# A minibinder against YjbR, mutation by mutation

The binder covers a patch of the Actinomycetes protein YjbR built mostly from strands and loops. The strands present aromatic side chains and a lysine, while the loops offer a tryptophan, several charged groups and backbone available for hydrogen bonding.

Target sequence: MTGGRARVSPSDKADRSLCMSVDEFLSIVLGLPEVTRNDGHPELTGFRVRDKGFCYLRDADEVVMLKATREEQAALIAEDPETFSASWATGGRFAWVEFRLANADPAEVSELVTEAWRLSAPKRLADTIRPAEPG

Starting binder, a helical design of 81 residues: SEVKRLLREAYFTLLQLFHTLEYYEDYDDEEARAAAKSLKEMIEEMEELIEQLERFPDSEEVQEAVRELIEAAREYIKELQ

This is the structural model for those sequences.
Amino acid sequence: MTGGRARVSPSDKADRSLCMSVDEFLSIVLGLPEVTRNDGHPELTGFRVRDKGFCYLRDADEVVMLKATREEQAALIAEDPETFSASWATGGRFAWVEFRLANADPAEVSELVTEAWRLSAPKRLADTIRPAEPG
Amino acid sequence: SEVKRLLREAYFTLLQLFHTLEYYEDYDDEEARAAAKSLKEMIEEMEELIEQLERFPDSEEVQEAVRELIEAAREYIKELQ
């Protein structure tokens, strides 16, 4: 090895080694109980549980939009503002956070998707799933 | 096109209204019931205007009605935050 060329940027390295693929993301979301997909929307793929939407994917730039509590949205943005930003506004206590798959840690994405699903799922359905890692 | 963008914006606003309504339907107090009623009325009106815009995409009157409802819905959602 005579030395590295500066062909690789930091964002290229992060994209390959630290991000989740769209296919892996879809496997996680569609693997949650009773999730259905809205295939008719040309710019957003929506995901629902019992007719309540909790997650959207914008395919063109691989941006994910997730339901969260206002407290969780604020915490995510405060801890990692380069990754997380506020998505669209809704009334009440639910908020929406968005991020590009290329910028997010796969383990964190999996947890966030599951929690978004839990916010929309009926209590008895949500109780059938526990986080893989307590605490 | 401009009409295509307007339809996209209307559908996004409709999603915002649905998600806001979902929150308020879990509560029985007077304020939640009033909010739910207003949100249902806006949803119904938006659905009708979207249908009209799809039927008459070149109608300036329909386009303006859609824009006005989008703005009204956004202001109302902001008040409910």

All structures and changes in binding described here are a computational model's predictions, not experimental observations.

Helix 1 of the binder makes most of the starting contacts. It runs from binder Arg8, which forms a salt bridge with target Glu43, past target Tyr56 and Trp88 to the loop carrying target Gly92 and Arg93. From helix 3, binder Ile77 rests against target Thr90. Each variant is made from the best design so far, called the baseline, and compared with it.

## L14R

Binder Leu14, in helix 1, has no steady contact with the target. Once L14R is in the sequence, predicted affinity is much higher, and this variant becomes the baseline.

Arg14 makes no steady contact here either, but other contacts appear: binder Arg8 gains a backbone hydrogen bond to target His41, binder Phe18 meets target Arg48, and binder His19 meets target Trp88. The benefit may be indirect, perhaps through the way the helix sits.

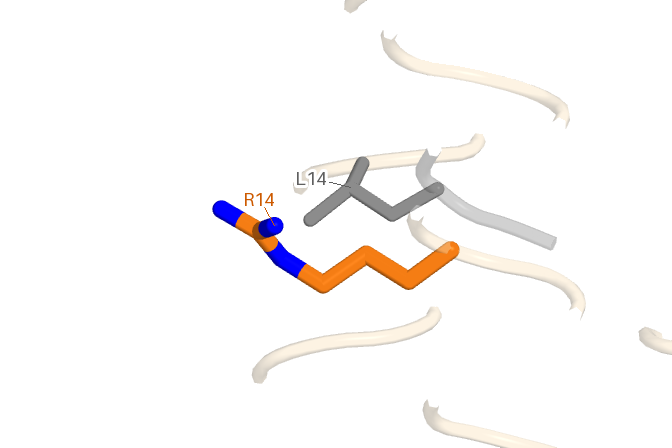
L14R, with the old side chain in gray and the new in orange; target residues, blue in close-ups, are too distant to be drawn here. Each close-up shows one of several predicted models, with close polar atoms joined by dashes; the text goes by what most predictions agree on, which may be fewer bonds.

## H19N and Y23D

In helix 1, binder His19 lies against target Gly53, Tyr56, Trp88, Thr90 and Trp96 and hydrogen-bonds to Tyr56. A turn along, binder Tyr23 covers target Gly92, Arg93 and Phe94. Evaluated with H19N and Y23D together, the binder is predicted to bind far more weakly than the baseline.

Asn19 keeps only target Trp96, while Asp23 touches target Gly92 and hydrogen-bonds to the backbone of Gly92 and Arg93. The new bonds probably cannot replace the packing of the rings, though the loss cannot be assigned to either mutation alone.

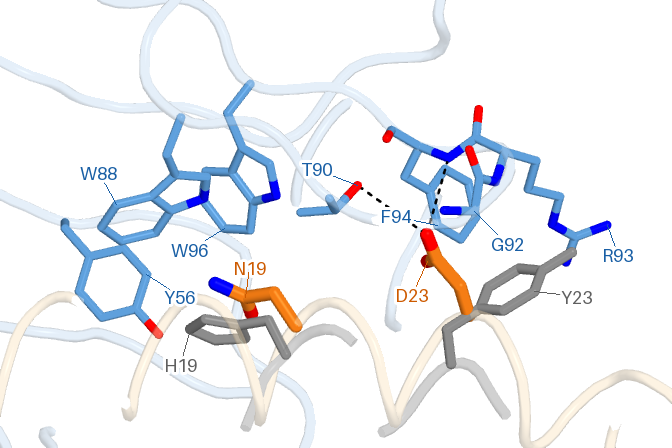
H19N and Y23D among target residues including Tyr56, Trp88, Arg93 and Trp96.

## S38R

Binder Ser38 sits in helix 2 and has no lasting target contact. The S38R variant's affinity is estimated to be close to that of the baseline, so serine stays.

Arg38 also finds no partner, and although binder Phe18 loses touch with target Arg48, this position away from the interface seems to tolerate the change.

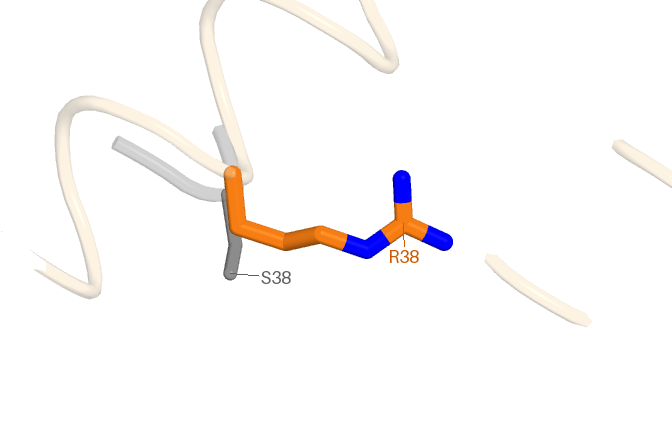
S38R, with no target residue near enough to draw.

## Y24H

Binder Tyr24, in helix 1, only grazes target Gly92. In the Y24H variant, the modelled association with the target is much weaker than in the baseline.

His24 has no steady contact, binder Arg8 loses its hydrogen bond to target His41, and binder Tyr23 leaves target Phe94. Tyrosine may help position its neighbors, since its own faint contact hardly explains so large an effect.

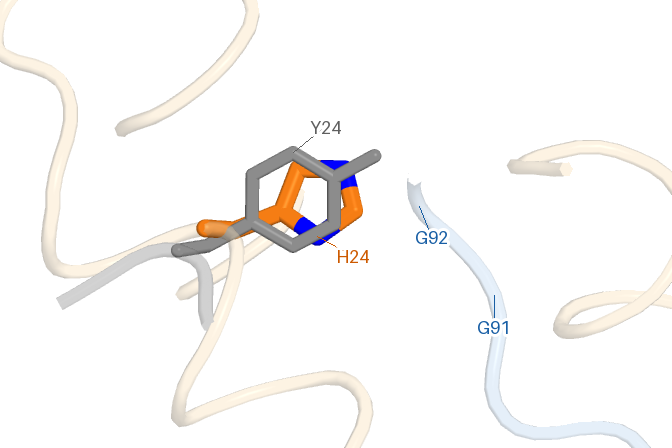
Y24H beside target Gly91 and Gly92.

## E22S

Binder Glu22, in helix 1, lies against target Lys52, makes a backbone hydrogen bond to it, and also bonds to the backbone of target Gly53. The predicted outcome of E22S is a large loss of binding.

The variant cannot be placed reliably on the target, so its contacts are unknown. Serine plausibly lacks both the reach to bond with Gly53 and the negative charge that suits a nearby lysine.

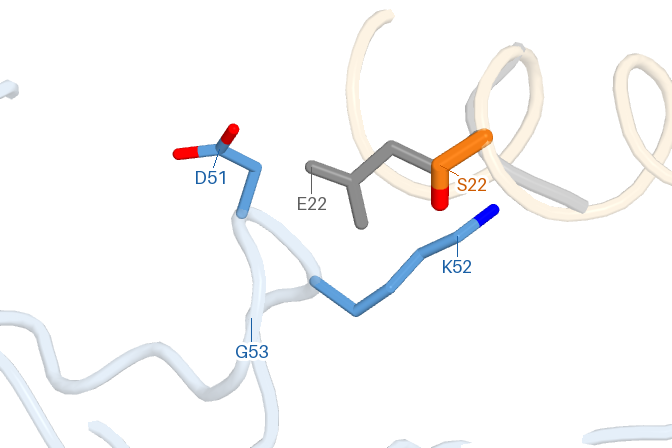
E22S laid onto the baseline's pose, near target Asp51, Lys52 and Gly53.

## Y23T

The ring of binder Tyr23 spans target Gly92, Arg93 and Phe94. If the binder carries Y23T, it is expected to bind less strongly.

Thr23 reaches only Gly92, and other contacts lapse, including the bond from binder Glu22 to target Gly53. A short, branched side chain apparently covers too little of this surface.

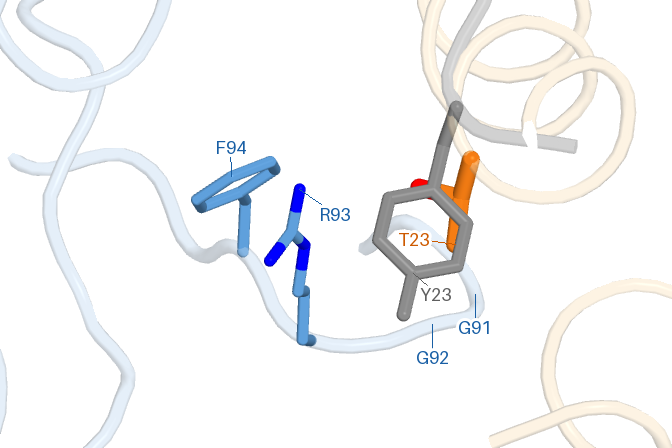
Y23T with target Gly91, Gly92, Arg93 and Phe94.

## Y24E

This mutation puts an acid in place of binder Tyr24, which brushes target Gly92. With Y24E in the sequence, computed affinity is far lower.

No dependable bound arrangement emerges. Taken with Y24H, the result suggests a structural role for tyrosine that neither a smaller ring nor a flexible acid fills.

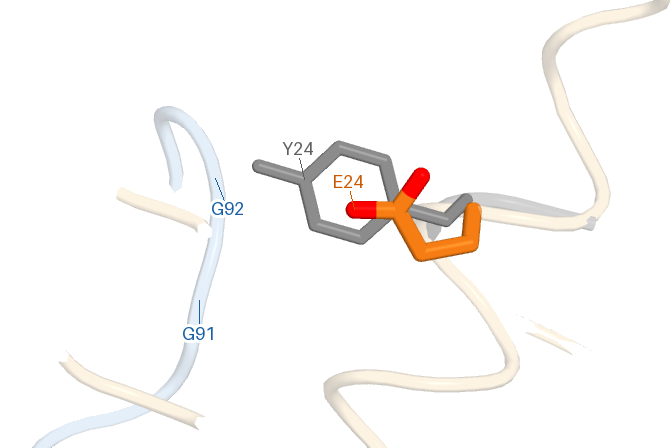
Y24E near target Gly91 and Gly92.

## Q16N and H19N

Binder Gln16, in helix 1, leans on target Trp88 and hydrogen-bonds to the backbone of target Ala89. Binder His19 sits among target Tyr56, Trp88 and Trp96. On evaluation, the binder with Q16N and H19N is predicted to bind much more weakly than the baseline.

Its placement is too uncertain to read contacts from. Asparagine may be too small at either site, but neither mutation is tested alone.

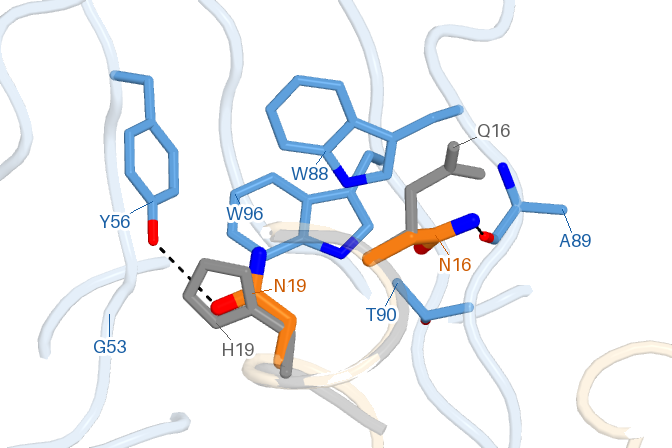
Q16N and H19N with target residues including Tyr56, Trp88, Ala89 and Trp96.

## Y23E

Here glutamate replaces binder Tyr23, the ring lying over target Gly92, Arg93 and Phe94. The Y23E variant's affinity is estimated to be lower than the baseline's.

Glu23 keeps those neighbors and adds both a salt bridge with Arg93 and a hydrogen bond to its backbone, so the contacts alone do not explain the loss. A carboxylate pays to shed its water, and that cost, along with the missing aromatic surface, may outweigh the new bonds.

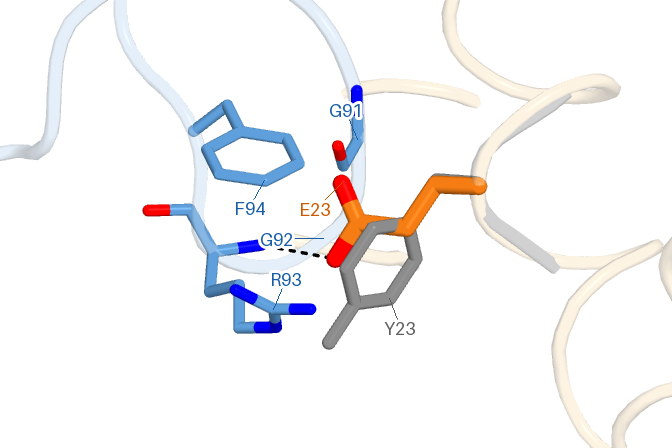
Y23E alongside target Gly91, Gly92, Arg93 and Phe94.

## H19Y

Binder His19 hydrogen-bonds to target Tyr56 in a niche also lined by target Gly53, Trp88, Thr90 and Trp96. In the H19Y variant, the predicted hold on the target is far weaker than in the baseline.

The model settles on no trustworthy pose. Tyrosine is probably too long for the niche, and it lacks the ring nitrogens with which histidine forms hydrogen bonds.

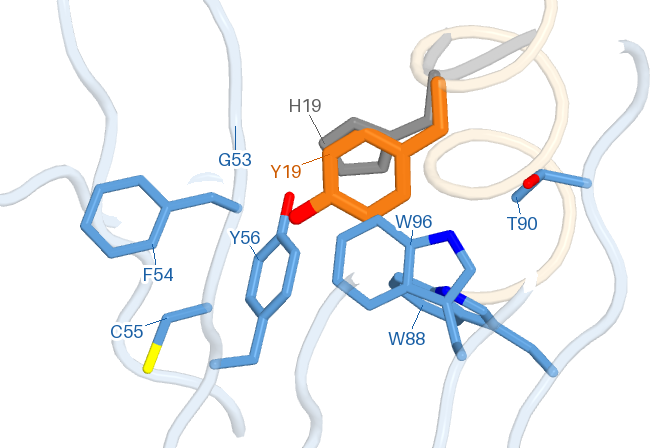
H19Y laid onto the baseline's pose, with target residues including Gly53, Tyr56, Trp88 and Trp96.

## F18D

Binder Phe18, in helix 1, rests against target Arg48. The computed outcome of F18D is a loss of binding.

Asp18 only skims Arg48 and forms no salt bridge despite the opposite charges. It may be too short, and aspartate is also generally unfavorable in the middle of a helix.

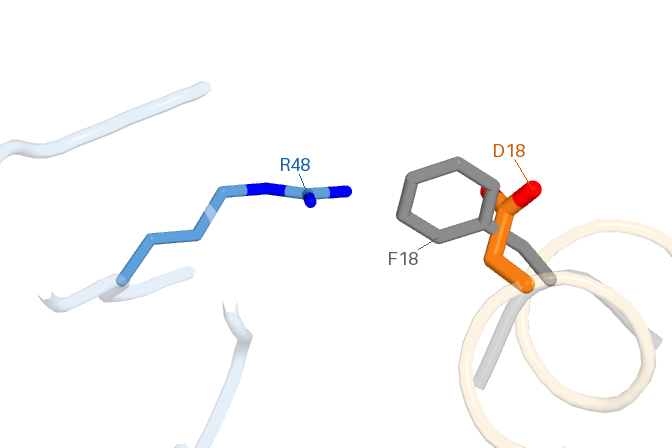
F18D beside target Arg48.

## F18Q and R74L

Binder Phe18 contacts target Arg48, whereas binder Arg74, in helix 3, has no steady target partner. If the binder takes both F18Q and R74L, it is expected to bind more strongly. Both join L14R in the baseline.

Gln18 makes only glancing contact with Arg48 and Leu74 has no steady contact, so the interface offers no clear explanation. Glutamine and leucine both suit helices and might steady the fold, but neither mutation can be credited separately.

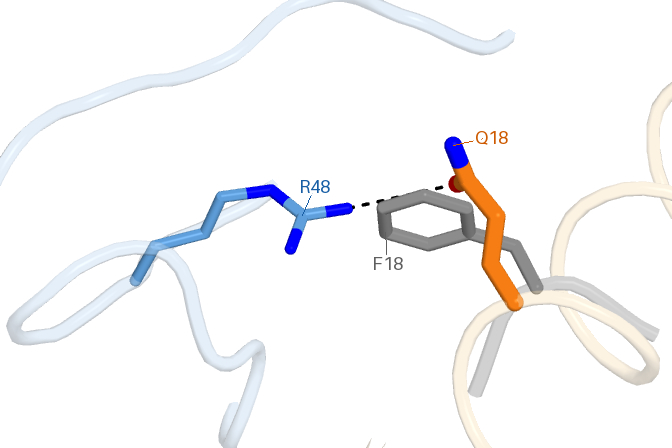
F18Q beside target Arg48.

## Y24L

In the current baseline, binder Tyr24 sits against target Gly92. Once Y24L is introduced, predicted affinity is lower.

Leu24 holds no steady contact, although binder Gln16 now touches target Thr90. Hydrophobic character alone seems insufficient, and the histidine and glutamate results likewise point to a preference for tyrosine's large ring.

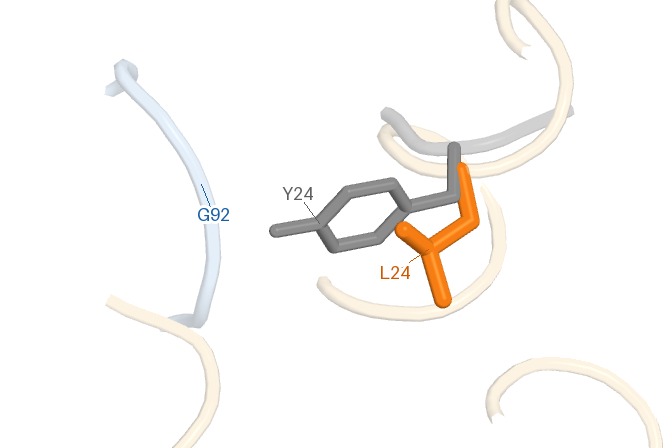
Y24L near target Gly92.

## Q16M

Binder Gln16 combines contact with target Trp88 and a hydrogen bond to the backbone of target Ala89. Evaluated with Q16M, the binder shows weaker modelled binding than the baseline.

Met16 touches both residues, but the hydrogen bond is gone. Because methionine has a similar reach, glutamine's amide is probably what matters.

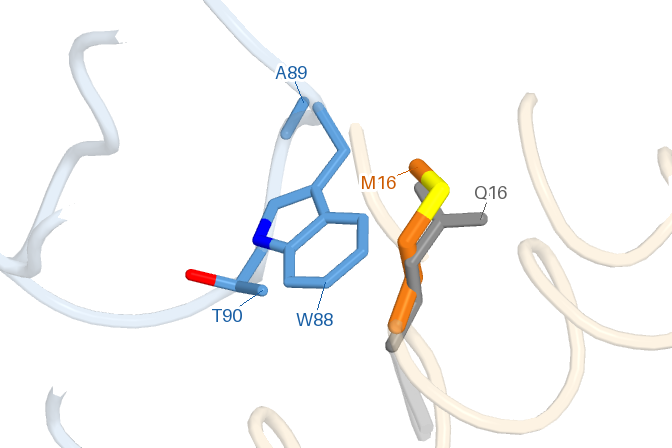
Q16M with target Trp88, Ala89 and Thr90.

## T20D

Binder Thr20, in helix 1, touches target Gly91 and hydrogen-bonds to its backbone. In the T20D variant, binding is predicted to be much weaker than in the baseline.

Asp20 touches target Thr90 and Gly91 and bonds to the backbone of Gly91 and Gly92. However, binder His19 loses target Thr90, and target Gly92 loses both its contact with binder Tyr24 and its backbone bond with binder Leu80. The charged group may disturb the loop's fit against the rest of the binder.

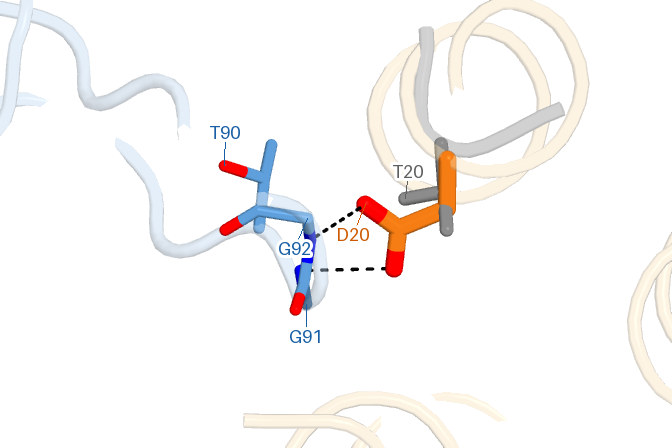
T20D with target Thr90, Gly91 and Gly92.

## F12D

Binder Phe12, in helix 1, nestles against target His41, Leu44, Met65 and Trp88. The predicted outcome of F12D is a gain in binding, and the mutation enters the baseline.

Asp12 trades that packing for a hydrogen bond to His41, while binder His19 loses target Thr90 and binder Tyr24 loses target Gly92. A polar partner may suit His41 better, but the contacts do not fully account for the gain.

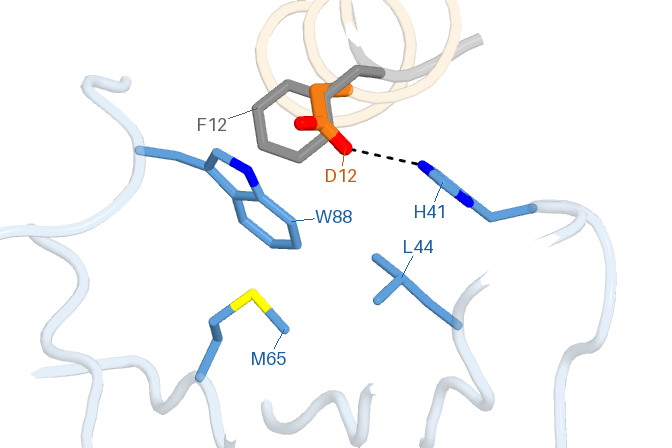
F12D among target His41, Leu44, Met65 and Trp88.

## E22K

Binder Glu22 lies along target Lys52 and hydrogen-bonds to the backbone of target Gly53. If its charge is reversed by E22K, the binder is expected to bind far less strongly, so glutamate stays.

There is no reliable pose to inspect. Repulsion from Lys52 is plausible, but neutral serine also fares badly, so losing glutamate's own interactions is the likelier shared cause.

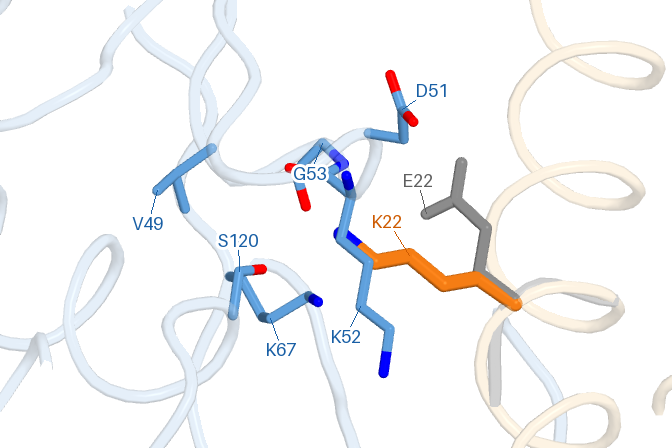
E22K laid onto the baseline's pose, with target residues including Asp51, Lys52, Gly53 and Lys67.

## The final design

The best design carries F12D, L14R, F18Q and R74L and is predicted to bind far better than the start.

Final sequence: SEVKRLLREAYDTRLQLQHTLEYYEDYDDEEARAAAKSLKEMIEEMEELIEQLERFPDSEEVQEAVRELIEAALEYIKELQ

In its confidently modelled interface, binder Tyr11 lies against target His41 and Pro42, and binder Arg14 now hydrogen-bonds to the backbone of target Gly40. Near the binder's C-terminus, Ile77 touches target Ala89 and Thr90, while Leu80 and Gln81 bond to the target backbone at Gly92 and Thr90, respectively.

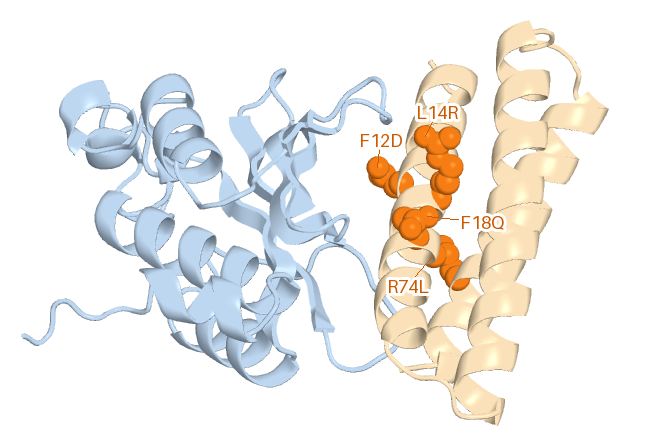
The final complex, with the target in pale blue, the binder in pale orange and the side chains changed by F12D, L14R, F18Q and R74L as orange spheres.

## What YjbR wants from a binder

The predictions favor an interface carried by helix 1, with polar side chains matched to the target's backbone: glutamine at binder position 16 for target Ala89, threonine at 20 for target Gly91, and glutamate at 22 for target Gly53, beside Lys52. They also favor particular rings: histidine at 19 among the target's aromatics, tyrosine at 23 across target Gly92 to Phe94, and tyrosine at 24 despite its sparse contact.

Around this core, they favor aspartate at binder position 12 facing target His41, arginine at 14, and glutamine at 18 paired with leucine at 74. They argue against enlarging position 19, replacing the acid at 22 or the amide at 16, giving up either tyrosine, and placing acids at 18, 20, 23 or 24, even where an acid adds hydrogen bonds or a salt bridge.